The site on this target, a signal recognition particle protein from Hyphomicrobiales, posed a problem of mixed chemistry. Its helices displayed acidic side chains among tyrosines, a leucine and small polar groups, so a binder had to cover nonpolar surface while accommodating carboxylates that are costly to strip of water. All structures and binding outcomes described here were predicted by computer rather than measured.

The target sequence was: MADTNYDLAESLGNLIAAEEFCDLSYNQDAIASFIEQKVPADDLEFVNSLDTDILYASDQLSEMSGSRKTAFCTQIKRTAKHYGFSK

The starting design, a 76-residue helical minibinder, was: SLKDVQAELMVRLKAIIHEAAENGILPPEKVDRAIHRANRILHVKLLKLERAGVKLEELTEEEKQRIIDEVLEQMQ

Trial 1 combined R37S and Q74K in the binder. Arg37, on its second helix, had packed on target Tyr6 and formed a salt bridge with Glu45, while Gln74, on the third, grazed target Glu45 and Thr52. The predicted consequence for complex formation was a loss. Ser37 made no stable contact and Lys74 only brushed target Asn48 and Thr52, so the missing arginine interactions were a plausible cause.

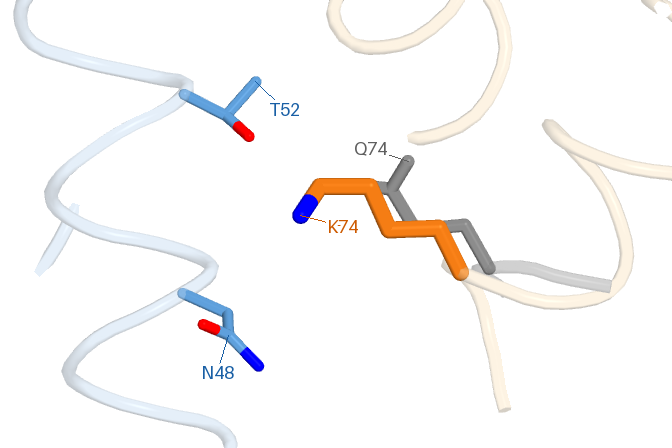
Q74K near target Asn48 and Thr52, with the old side chain gray, the new one orange and target residues blue. In every panel, a dashed line is a polar contact in that particular model; the discussion ignores those that don't recur across predictions.

Trial 2 introduced H36Y and H43W. His36 had hydrogen-bonded to target Glu10, and His43 had lain against target Tyr56 while bonding to Asp59. With these installed, the binder was predicted to be inferior. Both larger rings kept those interactions, and packing was added between Tyr36 and target Glu10 and between binder Arg33 and target Tyr6. The contacts did not explain the decline.

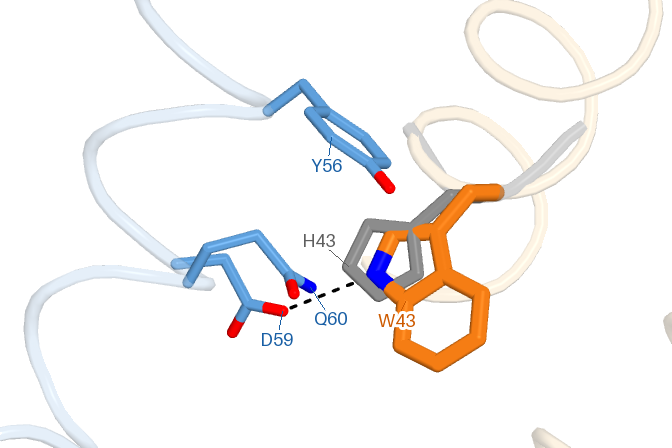
H43W with target Tyr56, Asp59 and Gln60.

Trial 3 paired R40M with R51L. Arg40 had packed on target Glu10 and Tyr56 and formed salt bridges with Glu10 and Asp53; Arg51 had skimmed target Asp59. The modelled hold on the target became looser. Met40 packed on all three partners, Leu51 lost contact, and binder Arg37 gained a hydrogen bond to target Ser49. Leaving two carboxylates against a nonpolar side chain was probably unfavorable.

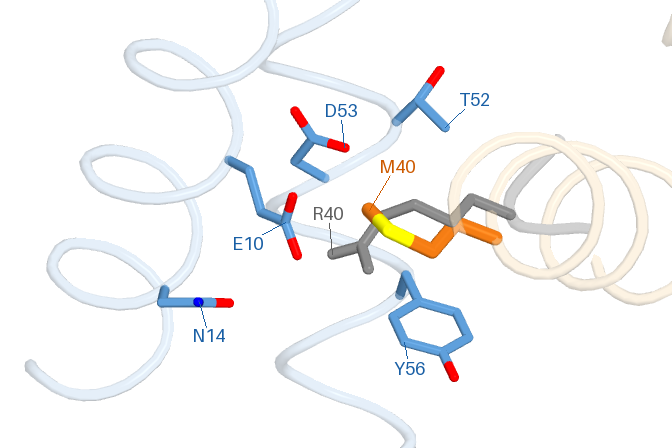
R40M with target Glu10, Asp53 and Tyr56.

Trial 4 made N39D and R40K, replacing an asparagine that grazed target Tyr56 and the same doubly bridging arginine. The prediction showed essentially no change from the best design so far. Asp39 had no lasting contact, but Lys40 retained both salt bridges and the Tyr56 packing, suggesting that either cation could serve here. The starting design was kept.

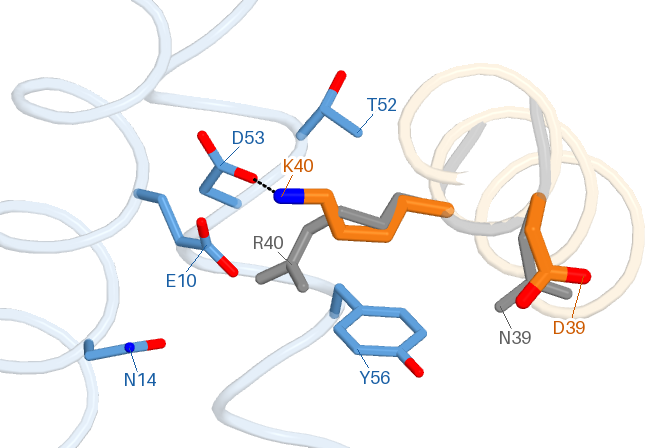
N39D and R40K with target Glu10, Asp53 and Tyr56.

Trial 5 tested H36F and L47E. His36 had supplied a hydrogen bond to target Glu10, and Leu47 had rested on target Asp59. Predicted affinity was greatly diminished, and no reliable bound arrangement emerged. Phenylalanine cannot form that bond, and glutamate would bring negative charge beside Asp59; either could have been responsible.

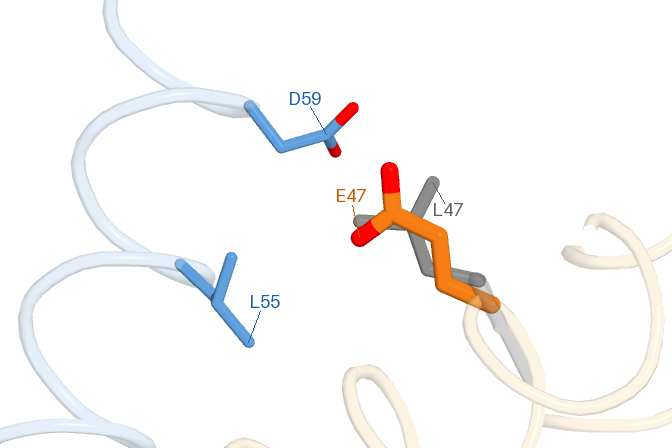
L47E with target Leu55 and Asp59.

Trial 6 combined R40H, at the arginine bridging target Glu10 and Asp53, with Q74R, at the glutamine lightly touching target Glu45 and Thr52. This variant was predicted to bind better and became the best design so far. His40 gave up the salt bridges but hydrogen-bonded to target Asp53 and packed on Tyr56. Arg74 formed hydrogen bonds to target Thr52 and the Asn48 backbone, which may have anchored the third helix, although neither mutation was tested alone.

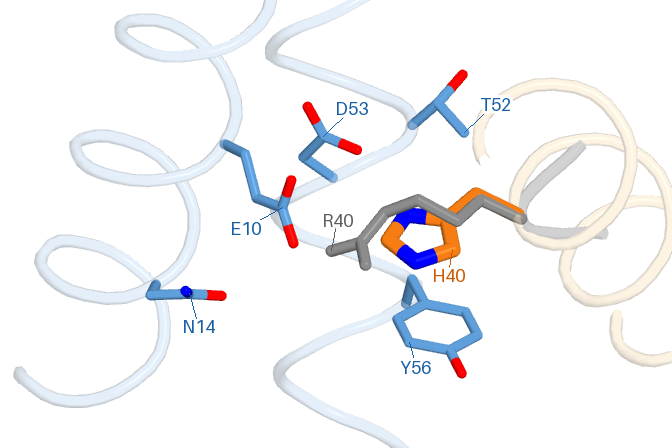
R40H with target Glu10, Asp53 and Tyr56.

Trial 7 added R33H and R37V. Both arginines had packed on target Tyr6, with Arg33 forming a salt bridge to target Asp7 and Arg37 to Glu45. The computed effect on complex formation was a large loss. His33 only skirted its former partners and Val37 had no persistent contact, so the shorter side chains apparently left this end of the site unengaged.

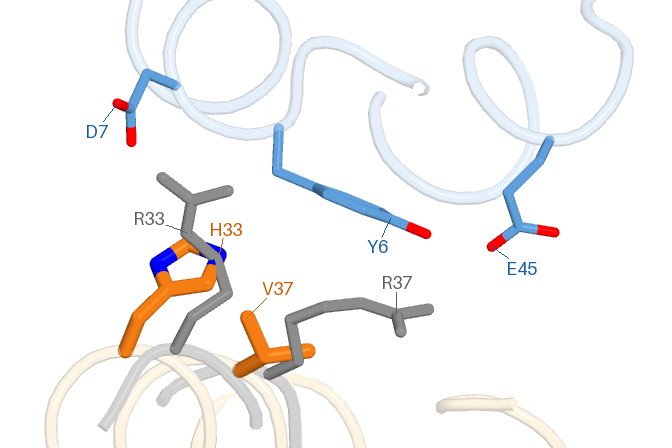
R33H and R37V with target Tyr6, Asp7 and Glu45.

Trial 8 made the single mutation H40G, removing the ring that bonded to target Asp53 and packed on Tyr56. With glycine installed, the binder was expected to be far inferior. The complex could not be modelled with confidence. Glycine offers neither interaction and also destabilizes helices, so both the interface and its scaffold may have suffered.

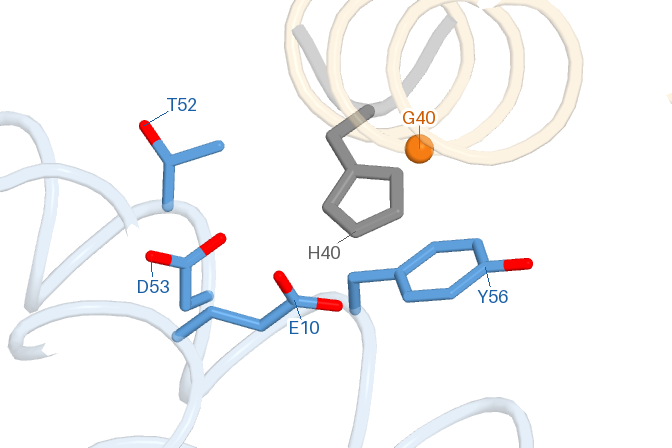
H40G with target Glu10, Asp53 and Tyr56.

Trial 9 introduced V44P and L47N. Val44 had nestled against target Thr52, Leu55 and Tyr56, and Leu47 against Asp59. The predicted hold became much looser, with no dependable placement of the binder. Proline could have distorted the main binding helix, while asparagine removed nonpolar surface one turn away.

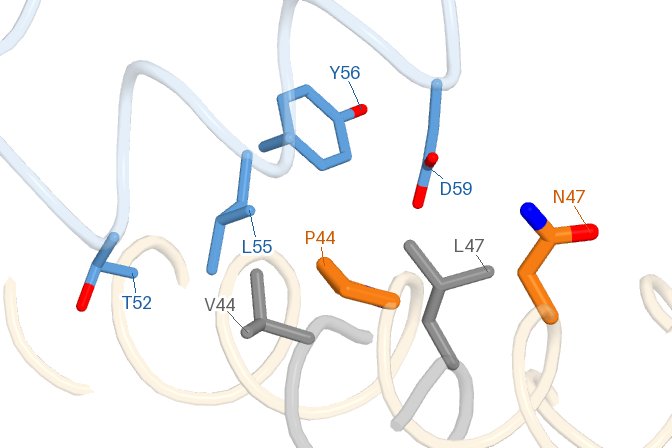
V44P and L47N with target Thr52, Leu55, Tyr56 and Asp59.

Trial 10 paired V44Y, at the same enclosed valine, with R74K, at the arginine bonded to target Asn48 and Thr52. The prediction was a severe regression from the best design so far. Again no trustworthy complex was obtained. Tyrosine was probably too bulky for the space valine had filled, and lysine may not have reproduced the hydrogen bonds of the guanidinium group.

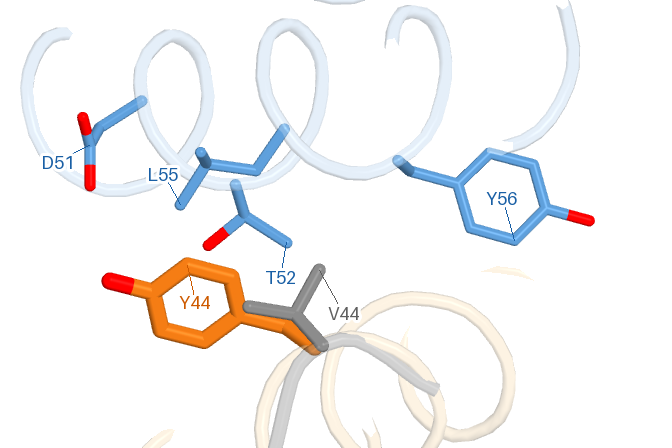
V44Y, laid onto the earlier design's pose, with target Thr52, Leu55 and Tyr56.

Trial 11 tested I41T and R51K, at residues that only fringed target Thr52 and Asp59, respectively. Computed affinity was diminished. Thr41 kept the marginal contact and Lys51 lost its own. These small differences did not clearly account for the result, though threonine may have supported the binder's fold less well.

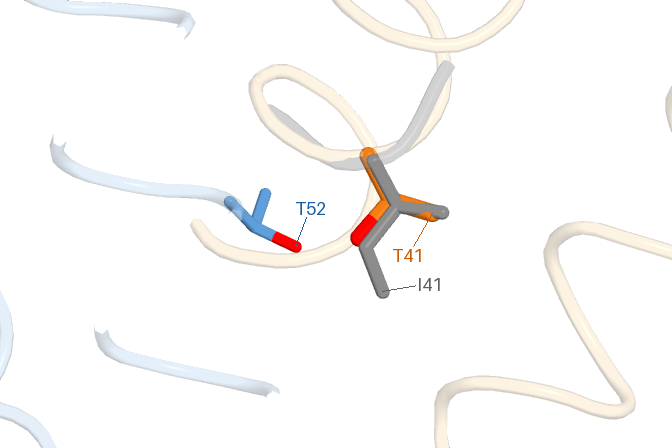
I41T with target Thr52.

Trial 12 made Q6K alone, on the binder's first helix, where the glutamine had no consistent contact with the target. The variant was predicted to bind better than the best design so far, and the mutation was carried forward. Lys6 merely brushed target Tyr56, too little to explain the gain. Added positive charge near an acidic surface was one possible reason.

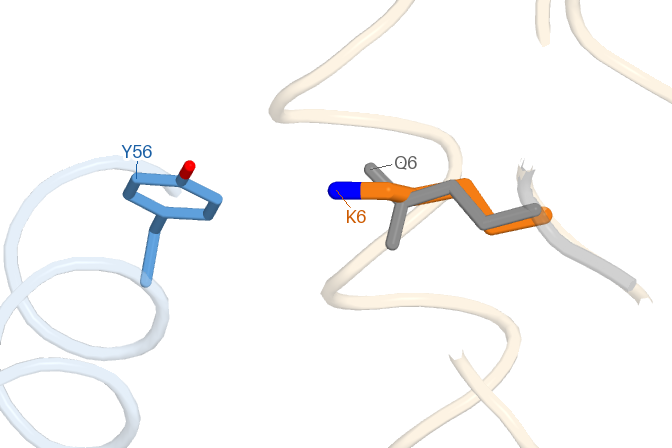
Q6K with target Tyr56.

Trial 13 combined R37F and K48Y. Arg37 had engaged target Tyr6 and Glu45, while binder Lys48 had lightly touched target Asp51 and Leu55. The predicted consequence for the complex was a large loss. Phe37 and binder Arg33 packed on target Tyr6, and Tyr48 on target Leu55, but the salt bridge from position 37 was gone. The added packing seemingly could not compensate for removing two positive charges.

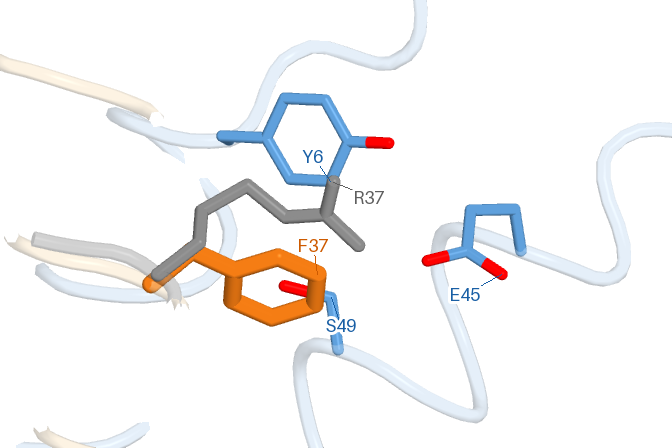
R37F with target Tyr6, Glu45 and Ser49.

Trial 14 introduced R74Y alone. In the current design, Arg74 formed a salt bridge with target Glu45 and a hydrogen bond with Thr52. With tyrosine installed, the modelled binder was inferior. Tyr74 bonded to target Thr52 and the Asn48 backbone but could not pair charges with Glu45, implying that hydrogen bonds supplied only part of the arginine's value.

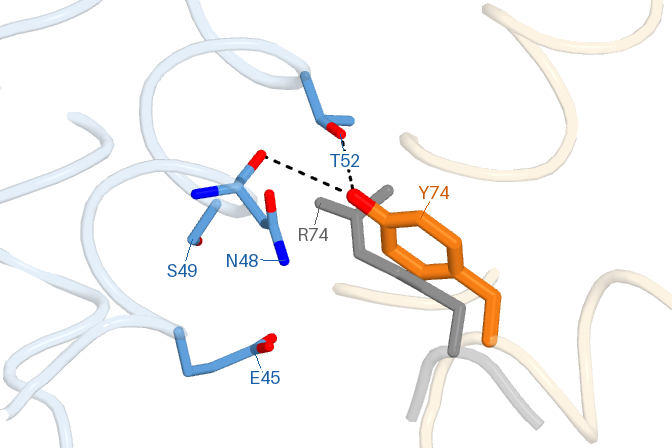
R74Y with target Glu45, Asn48 and Thr52.

Trial 15 paired H40M with R74Q. His40 had packed on target Glu10 and Tyr56 and bonded to Asp53, and Arg74 had engaged target Glu45 and Thr52. The expected hold on the target was far looser. Met40 kept only the Tyr56 packing and Gln74 only the Thr52 bond. Losing polar partners for two target carboxylates at once was the likely cause.

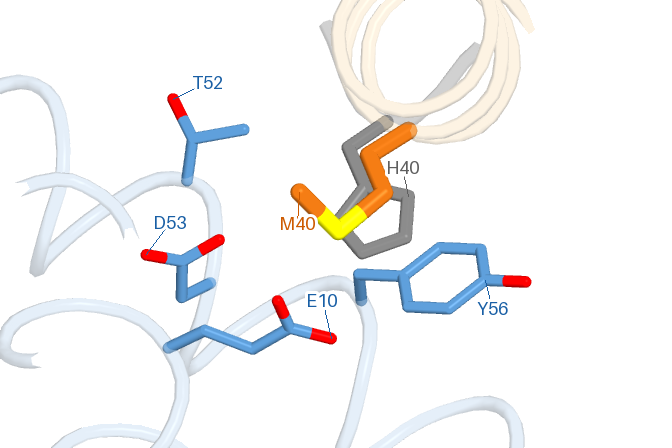
H40M with target Glu10, Asp53 and Tyr56.

Trial 16 tested R33Y and H43Q. By this stage Arg33 only grazed target Tyr6 and Asp7, whereas His43 still packed on target Tyr56 and bonded to Asp59. Predicted binding regressed sharply, and no credible bound structure was found. Glutamine may have been a poor substitute for a ring against Tyr56, but interference from the bulky Tyr33 could not be excluded.

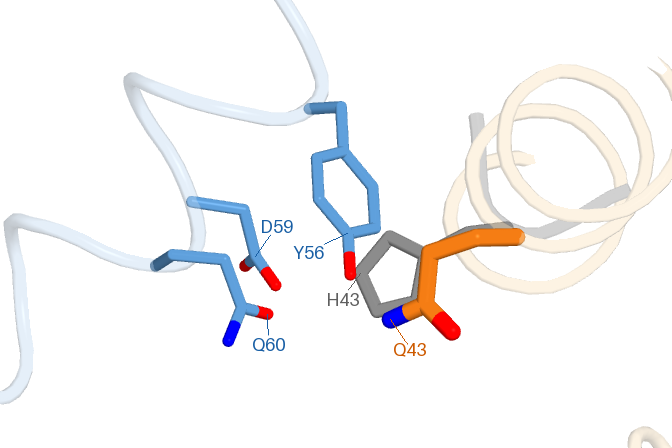
H43Q with target Tyr56, Asp59 and Gln60.

Trial 17 made R33Q, at the arginine loosely touching target Tyr6 and Asp7, and L72V, at a third-helix leucine with no stable target contact. Predicted affinity improved over the best design so far, and both mutations were kept. Gln33 just reached target Tyr6 and Val72 stayed out of the interface, so the contacts left the gain unexplained.

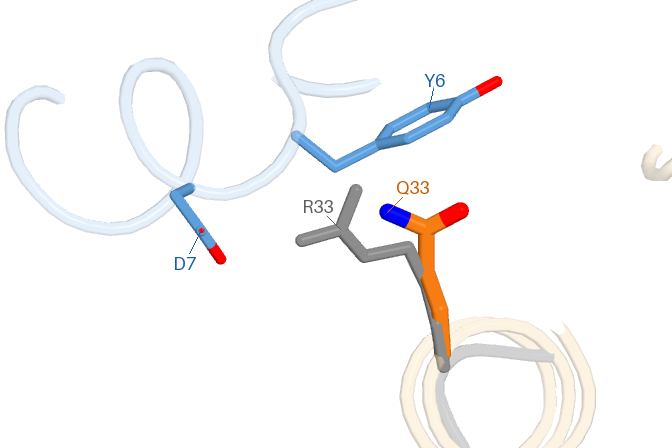
R33Q with target Tyr6 and Asp7.

The best design overall carried Q6K, R33Q, R40H, L72V and Q74R. It had a confidently modelled interface and was predicted to bind far better than the starting design.

Its sequence was: SLKDVKAELMVRLKAIIHEAAENGILPPEKVDQAIHRANHILHVKLLKLERAGVKLEELTEEEKQRIIDEVVERMQ

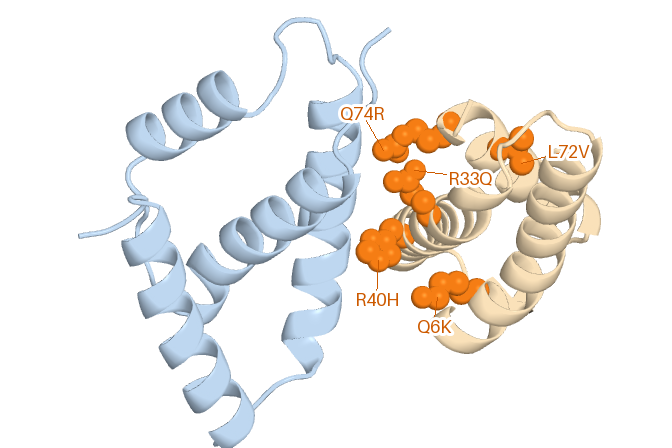
The final complex, with the target pale blue, the binder pale orange and side chains that differ from the start as orange spheres.

The predictions favored a binder with compact nonpolar residues amid polar partners for the target's carboxylates. On the second helix, Val44 fitted against target Thr52, Leu55 and Tyr56, with Leu47 resting on Asp59. Binder His40 and His43 each packed on target Tyr56 while bonding to Asp53 and Asp59, respectively, and His36 bonded to target Glu10. Arginine and lysine were also workable at position 40. Arginine was preferred at 37, where it met target Tyr6 and Glu45, and at 74, where it met target Glu45, Asn48 and Thr52. Binder Lys3 added a salt bridge to target Glu63 and lysine was favored over glutamine at 6, whereas position 33 did not need a charge.

The predictions disfavored glycine or methionine at binder position 40, proline or a large ring at 44, acidic or polar replacements at 47, larger aromatics at 36 and 43, and any tested replacement of Arg37 or Arg74. Most of these were examined in pairs, so their individual costs remained uncertain. Overall, the modelled target rewarded side chains that combined close packing with a hydrogen bond or salt bridge more than it rewarded added bulk.